The starting design is a nanobody of 113 residues with no reliably predicted way of sitting on its target, a LytTR family transcriptional regulator from Spirosomataceae. All structures and changes in binding described here are computed, not measured.

The target, possibly a single domain of the protein: MNNQPLVHVGGRKKFCPSEIILLESDINYTRLHFTDGSMLLTATNLGTLESRFSSFNFFRPNRSCIINLDFMTNYEEETGSIKMENNDTIQISRRRVKPFINFSNKYFNRI

The starting nanobody: QVQLVESGGGLVQPGRSLRLSCAASGYTGSPRRMAWYRQAPGKQRELVASIRDTGRTYYADSVKGRFTISRDNGKNTVYLQMNSLKPEDTAVYYCNVIISPYWGQGTQVTVSS

Computed backbone of the complex, before any changes:
């Protein structure tokens, strides 16, 4: 069971972080992808949401996405490809690789 | 330092079963996620299955329904029960408790007539 508190995502809406697979930029909006396959558009920008999710297991691999490590299925080190449970593929930027490895190692060792 | 020792591989005929084990030492506490990967000759290493401390599992589509991952948190040990083995399951199998540059030697599984 996930005991995480609700996080504000805009429009007076709150969600448990465990419901969210990833967030991505969509022109002037941020698109949230949920575990049930649904989506939400919010006017809250990605950088603001990065800050709101900073105490949870979310990582920003590039300027257009934030991923939830709970729902990452694969990381291909040679190509920098991250795969998510909803079959989205995310390209990690070169400067984010080392922070990603460090973050992922801390995440998996936090018990 | 973390050490990973895989075992249980072998040569089997198609349709048979194997059970793999992995002992992780040098790791404190129960890891949040333990996983099995495999690498066939000439291919990239791929995630086969994972299990979280919550019991939630993930399986690659190619093994879903045939493979079962399980763990013993008291021993930091992860298992992979592989049923109905096919020639395309032939690979070196690795476990990993983190996304890490450290890998063990793996255990060879060969499925051949």
């Amino acid at each position: 069971m996930n005991n995480q508190p609700l996080v504000h995502v805009g429009g007076r809406k709150k969600f448990c972080p465990s419901e969210i697979i990833l967030l991505e930029s969509d022109i002037n909006y941020t698109r949230l992808h949920f575990t049930d396959g649904s989506m939400l558009l919010t006017a809250t920008n990605l950088g603001t949401l990065e800050s709101r999710f900073s105490s949870f297991n979310f990582f920003r691999p590039n300027r257009s996405c934030i991923i939830n490590l709970d729902f990452m299925t694969n990381y291909e080190e040679e190509t920098g490809s991250i795969k998510m449970e909803n079959n989205d593929t995310i390209q990690i930027s070169r400067r984010r690789v080392k922070p990603f490895i460090n973050f992922s190692n801390k995440y998996f060792n936090r018990i | 330092q973390v050490q990973l020792v895989e075992s249980g591989g072998g040569l089997v005929q198609p349709g048979r079963s194997l059970r793999l084990s992995c002992a992780a030492s040098g790791y404190t506490g129960s890891p949040r996620r333990m996983a099995w990967y495999r690498q066939a000759p000439g291919k990239q290493r791929e995630l086969v299955a994972s299990i979280r401390d919550t019991g939630r599992t993930y399986y690659a589509d190619s093994v879903k329904g045939r493979f079962t991952i399980s763990r013993d948190n008291g021993k930091n040990t992860v298992y992979l029960q592989m049923n109905s083995l096919k020639p395309e399951d032939t690979a070196v199998y690795y476990c990993n408790v983190i996304i890490s540059p450290y890998w063990g030697q793996g255990t060879q599984v060969t499925v051949s007539s």

Numbering runs sequentially along each chain, without an antibody scheme. Residues belong to the nanobody unless marked as the target's. Each mutant is made from, and compared with, the parent sequence, meaning the best design so far.

## Positions 52 and 58

What does R52->D + Y58->S do? Neither CDR2 residue has known partners, since the starting pose is uncertain. Computed binding stays about the same. The mutant is also unsettled on the target, and the parent sequence is kept.

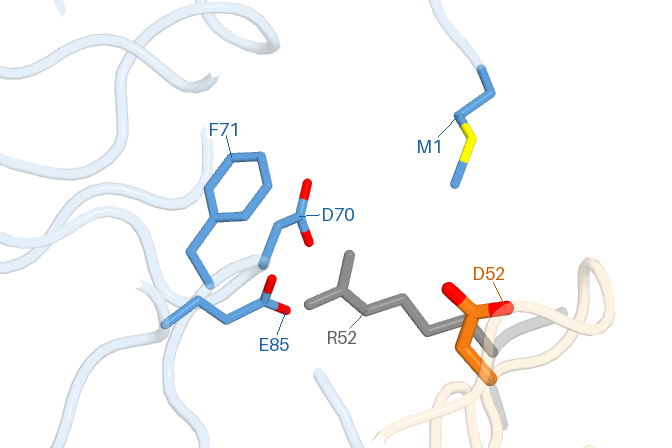
R52->D is shown with target M1, D70, F71 and E85; close-ups have the old side chain gray, the new one orange and target residues blue. Each close-up shows one of several predicted models, with close polar atoms joined by dashes; the description keeps to bonds found in a majority of the models.

## Positions 52 and 99

How does R52->K + I99->Y fare? Like R52, I99 in CDR3 has no assignable contacts. Predicted affinity is lower, and without a dependable pose there is no structural explanation.

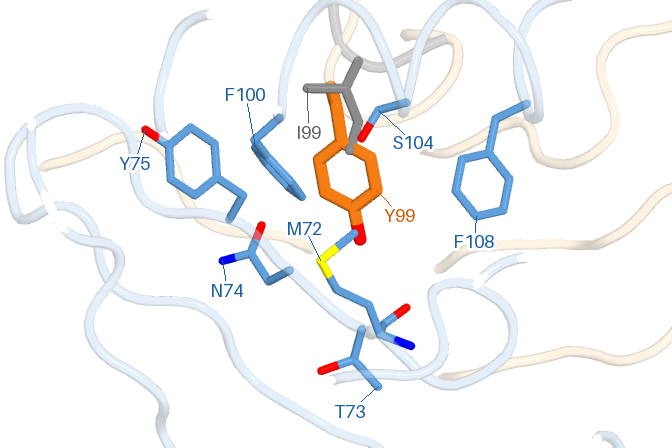
I99->Y is shown with target M72 through Y75, F100 and F108.

## Positions 29 and 32

What follows from G29->S + R32->I? Both residues lie in CDR1, with no defined partners. The modelled interface improves, and both substitutions are carried forward.

A pose emerges in which I32 rests against target Y107, F108 and R110, its backbone hydrogen bonding to that of target F108. S29 only grazes target R110. A hydrophobic side chain probably suits this aromatic patch better than a positive charge beside another arginine, though neither substitution is tested alone.

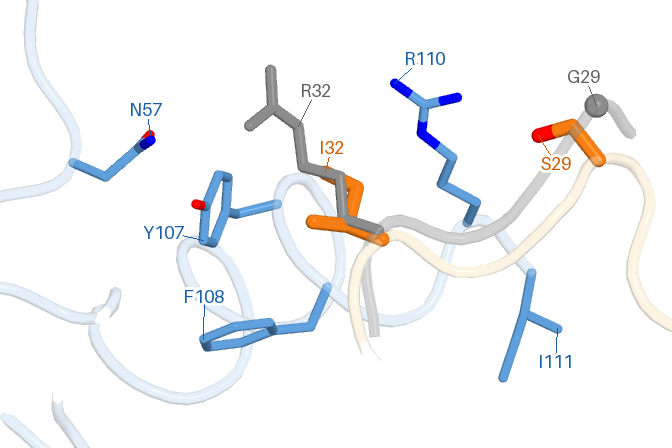
G29->S + R32->I is shown with target Y107, F108, R110 and I111.

## Positions 27 and 58

What happens with Y27->R + Y58->I? In the parent sequence, Y27 of CDR1 lies against target I111, and Y58 against target T73 and E85. Computed binding goes down. The pose becomes uncertain again, suggesting that at least one tyrosine helps seat the nanobody.

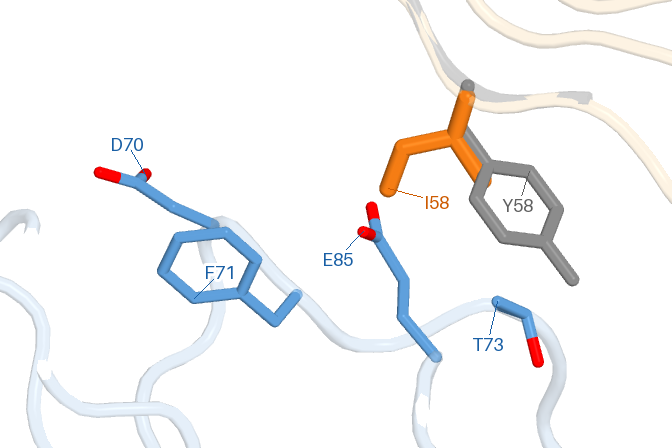
Y58->I is laid onto the parent's pose near target D70, F71, T73 and E85.

## Positions 33 and 98

What is the effect of R33->Y + I98->N? R33 in CDR1 hydrogen bonds to the backbone of target D70 and M72 and leans on target F108. I98 in CDR3 just brushes target M72 and T73. Predicted affinity is much higher, and this mutant becomes the parent sequence.

The nanobody shifts. Y33 contacts target T73 and hydrogen bonds to its backbone, while N98 meets target F108. R52 trades its salt bridge with target D70 for packing there and hydrogen bonds to the backbone of target L69 and D70. I32 loses its backbone bond, and I99 leaves target F100. The gain may come from the new seating as a whole, and cannot be assigned to either substitution.

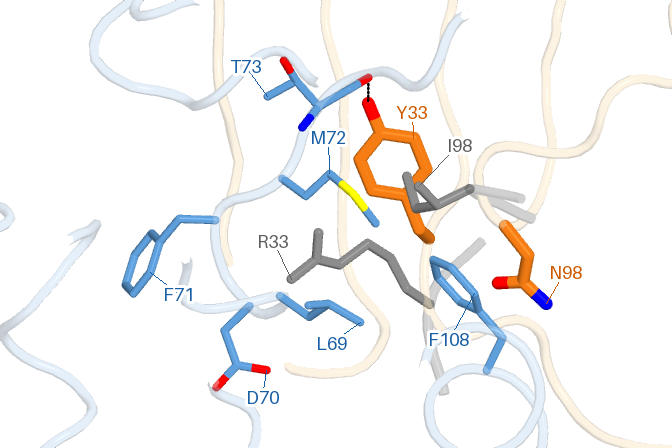
R33->Y + I98->N is shown with target L69 through T73 and F108.

## Positions 52 and 99 again

Where does R52->I + I99->Y lead? R52 now hydrogen bonds to target Y107 and the backbone of target L69, D70 and M72. I99 nestles against target M72 through Y75 and F108. The modelled interface deteriorates sharply, and no clear pose remains. Isoleucine cannot supply arginine's hydrogen bonds, and tyrosine's hydroxyl may fit poorly at 99; either could contribute.

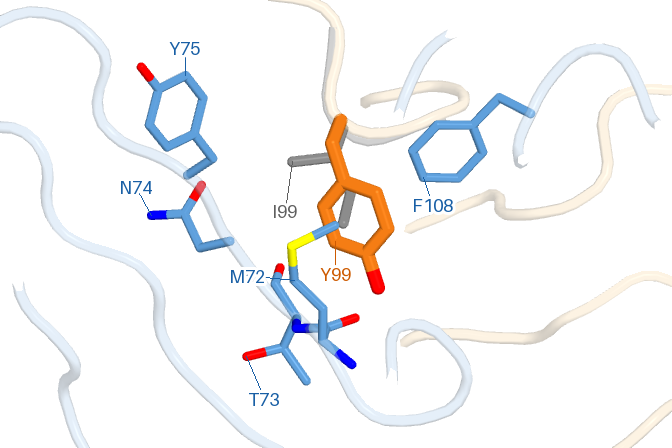
I99->Y is laid onto the parent's pose beside target M72 through Y75 and F108.

## Positions 31 and 99

How does P31->L + I99->H compare? P31 in CDR1 skims target R110, while I99 sits by target M72 through Y75 and F108. The mutant is inferior by the score.

L31 finds no steady partner. H99 keeps target M72, T73 and F108 but loses target N74 and Y75. New hydrogen bonds link the H99 backbone to target R110 and N98 to the backbone of target F108, yet S30 loses its backbone bond to target R110, and I32 leaves target Y107 and R110. Histidine may be too polar here, or proline may be shaping CDR1.

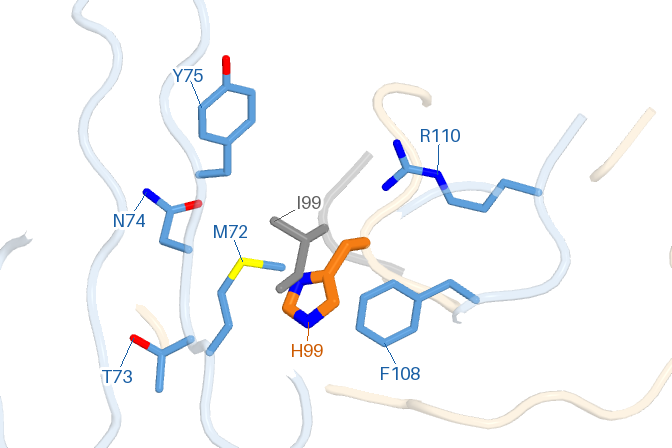
I99->H is shown with target M72 through Y75, F108 and R110.

## Positions 32 and 58

What comes of I32->D + Y58->N? I32 covers target Y107, F108 and R110, while Y58 rests on target E85 and hydrogen bonds to target N87. The pair is predicted to be very harmful.

D32 retains only target F108, and N58 scarcely reaches target T73. Target R110 loses its bond to S30 and its salt bridge to D53. Placing a charge against aromatic rings is probably costly, and asparagine may be too short to replace Y58.

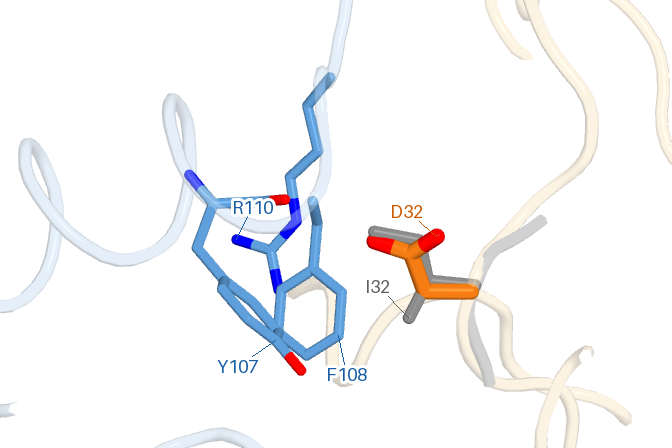
I32->D is shown with target Y107, F108 and R110.

## Positions 52 and 53

What does R52->L + D53->E change? In CDR2, R52 bonds to the target backbone around D70, and D53 pairs with target R110. Computed binding goes down steeply, and the mutant cannot be placed reliably. Glutamate keeps its charge whereas leucine has no side-chain hydrogen bond donors, so losing R52 seems the likelier cause, although the longer acid could also misfit.

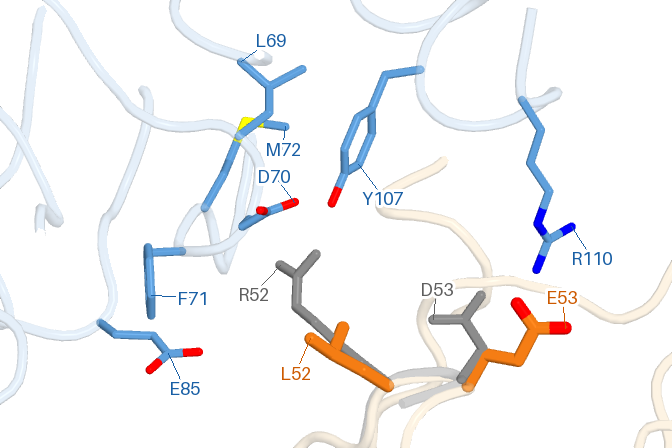
R52->L + D53->E is laid onto the parent's pose near target L69 through M72, Y107 and R110.

## Positions 31 and 32

How does P31->I + I32->A turn out? P31 has only glancing contact with target R110, whereas I32 presses against target Y107, F108 and R110. Predicted affinity is much lower.

I31 has no lasting contact, and A32 hardly reaches target F108. The N98 backbone gains a bond to target R110, but S30 and D53 lose theirs, and Y33 loses its bond to target T73. Alanine is probably too small for the patch, though removing proline may matter too.

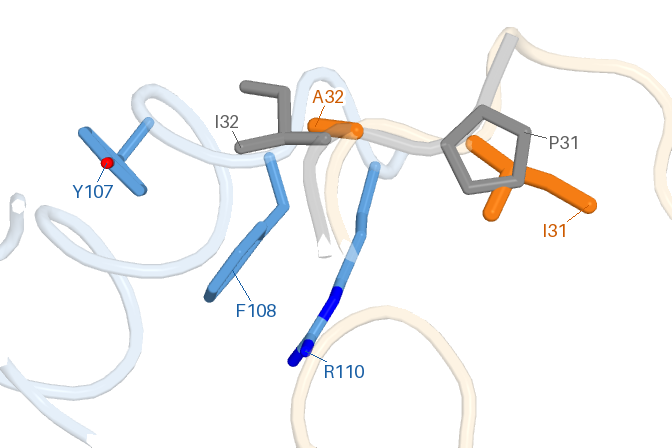
P31->I + I32->A is shown with target Y107, F108 and R110.

## Positions 53 and 56

What results from D53->Q + R56->N? D53 forms a salt bridge with target R110. R56, also in CDR2, forms another with target E85, lies against target F71 and hydrogen bonds to the backbone of target D70. The mutant is far inferior by the score and has no trustworthy pose. Neutral amides cannot form salt bridges, so one or both charge pairs likely matter.

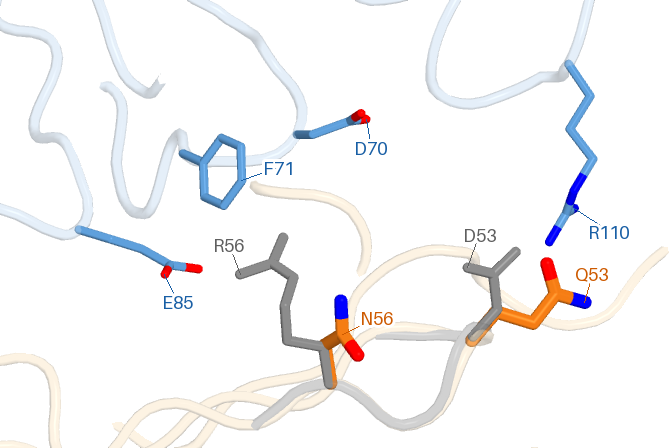
D53->Q + R56->N is laid onto the parent's pose near target D70, F71, E85 and R110.

## Positions 52 and 98

What about R52->K + N98->D? R52 bonds to target Y107 and the backbone around target D70, while N98 touches target F108. The modelled interface deteriorates.

K52 keeps the bond to target Y107 and forms a salt bridge with target D70, but makes none of the backbone bonds. D98 still touches target F108 and bonds through its backbone to target R110, which loses S30, I32 and D53. Positive charge alone may not replace arginine's branched array of hydrogen bond donors, though the new acid could also disturb the site.

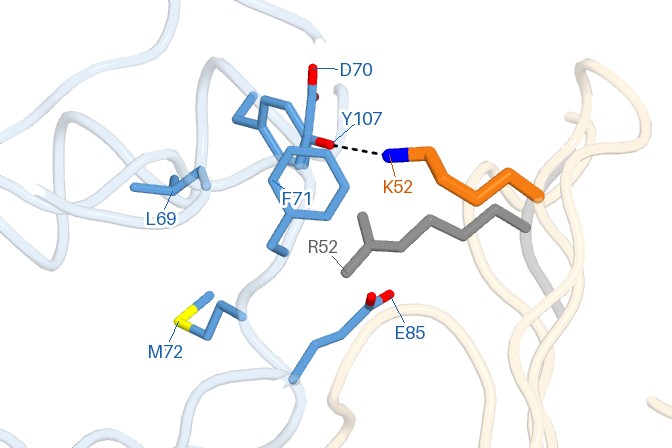
R52->K is shown with target L69 through M72, E85 and Y107.

## Positions 53 and 58

How does D53->G + Y58->F perform? D53 pairs with target R110, and Y58 contacts target E85 and N87. Computed binding goes down markedly.

G53 has no stable partner. F58 stays against target E85 but lacks the hydroxyl to bond with target N87. S30 and I32 also lose target R110, and I99 loses target Y75. A plausible reading is that D53 holds target R110 in place for CDR1, with the missing hydroxyl a possible further cost.

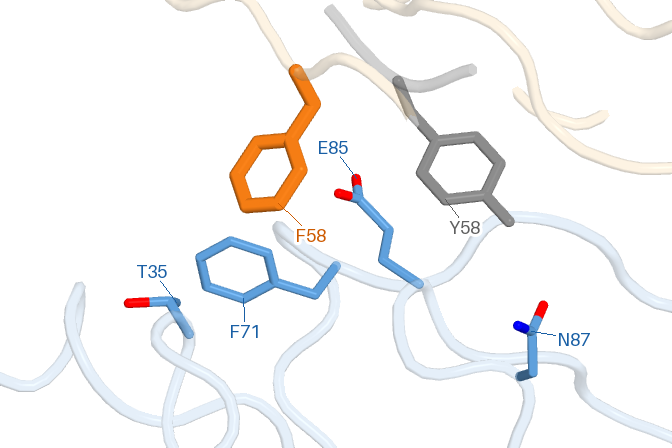
Y58->F is shown with target T35, F71, E85 and N87.

## Positions 33 and 98 again

What does Y33->R + N98->Y bring? Y33 touches target T73 and bonds to its backbone, and N98 lies on target F108. This combination is predicted to be strongly harmful.

R33 keeps the backbone bond and reaches target F108. Y98 contacts target M72, N74 and F108 and bonds to the backbone of target N74 and Y75. However, the pose shifts: framework Y37 loses its bond to the backbone of target T73, Y58 leaves target E85, and I99 leaves target M72. The local gains seem to come at the expense of the overall fit.

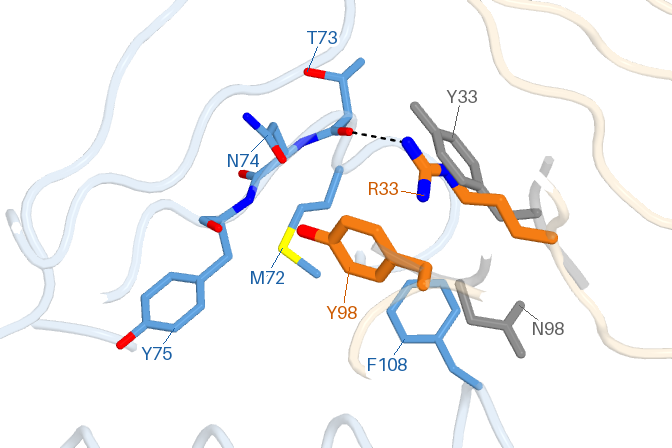
Y33->R + N98->Y is shown with target M72 through Y75 and F108.

## Positions 56 and 58

What is predicted for R56->V + Y58->F? R56 engages target D70, F71 and E85, and Y58 engages target E85 and N87. Predicted affinity is lower.

In a shifted pose, V56 merely brushes target T73 and E85, and F58 moves to target N74. S30 and I32 lose target R110, and Y37 loses its bond to target T73. Removing the charge and the hydroxyl probably lets CDR2 slide from its polar partners.

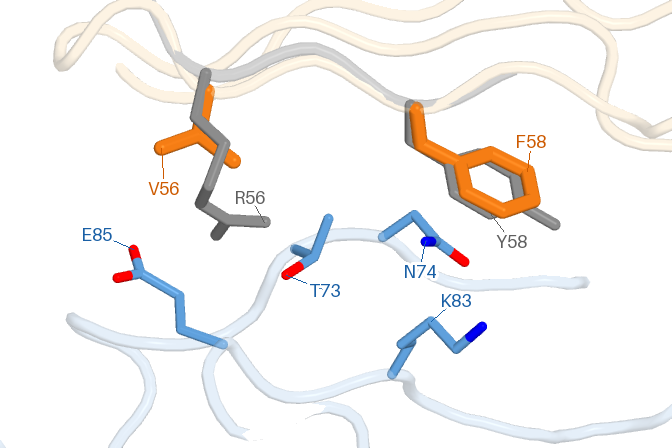
R56->V + Y58->F is shown near target T73, N74, K83 and E85, with the parent laid onto the new pose.

## Positions 32 and 98

How does I32->M + N98->A behave? I32 lies across target Y107, F108 and R110, and N98 also touches target F108. The modelled interface deteriorates greatly, leaving no convincing pose. Methionine is hydrophobic too, so isoleucine's branched shape may matter, or alanine may leave a gap at 98.

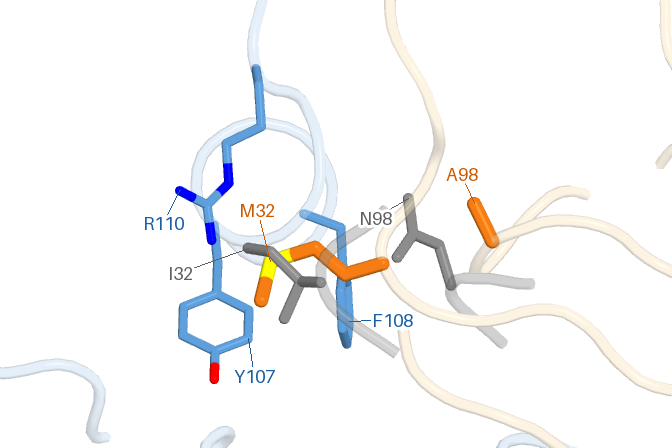
I32->M + N98->A is shown with target Y107, F108 and R110.

## Positions 54 and 99

What happens with T54->N + I99->F? T54 in CDR2 has no consistent contact, while I99 sits against target M72 through Y75 and F108. Computed binding goes up, and both substitutions are kept.

N54 likewise has no steady partner. F99 contacts target M72, T73, N74 and F108, but not target Y75, and Y37 loses its bond to target T73. The contacts alone do not explain the gain. A larger nonpolar ring may fill the site better, without the polar groups of histidine or tyrosine, but an indirect effect of N54 remains possible.

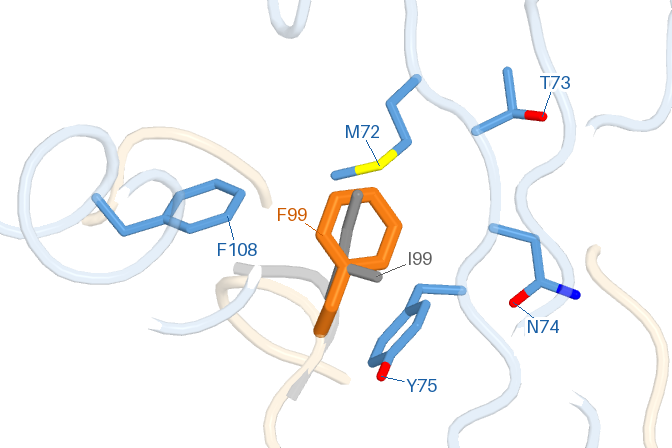
I99->F is shown with target M72 through Y75 and F108.

## What this target wants

The best design carries G29->S + R32->I + R33->Y + T54->N + I98->N + I99->F. It is far superior to the start by the score, and its interface is predicted with moderate confidence.

Its sequence: QVQLVESGGGLVQPGRSLRLSCAASGYTSSPIYMAWYRQAPGKQRELVASIRDNGRTYYADSVKGRFTISRDNGKNTVYLQMNSLKPEDTAVYYCNVNFSPYWGQGTQVTVSS

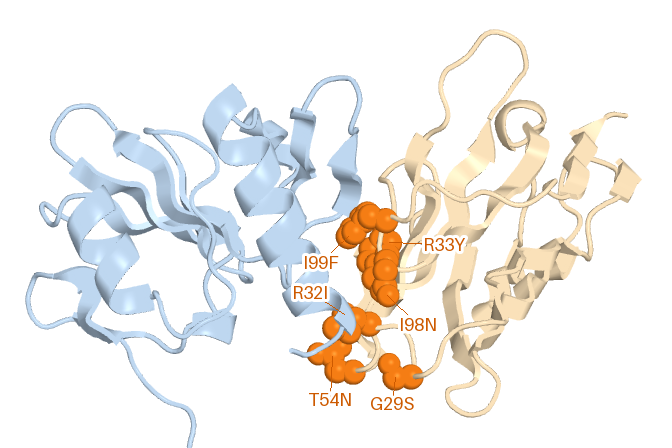
The final complex has the target in pale blue and the nanobody in pale orange, with side chains that differ from the start as orange spheres.

The predictions favor hydrophobic contact around target F108: isoleucine at 32, which also covers target Y107 and R110, and phenylalanine at 99, which also covers target M72 through N74. Beside them, they favor the pairing of Y33, bonded to the backbone of target T73, with a compact, neutral N98 on target F108.

Around this center they favor specific polar partners. R52 bonds to the target backbone at L69, D70 and M72. D53 pairs with target R110, supported by hydrogen bonds from S29 and the S30 backbone. R56 pairs with target E85, and Y58 offers both a ring for packing and a hydroxyl for target N87. Framework Y37 and L47 add contacts with target N74 and T73, respectively.

Because substitutions come in pairs, these preferences are inferences. The predictions argue against a charged or tiny side chain at 32, replacing P31, putting a polar ring at 99, or exchanging R52, even for lysine. They favor keeping the charges at 53 and 56 and the whole tyrosine at 58.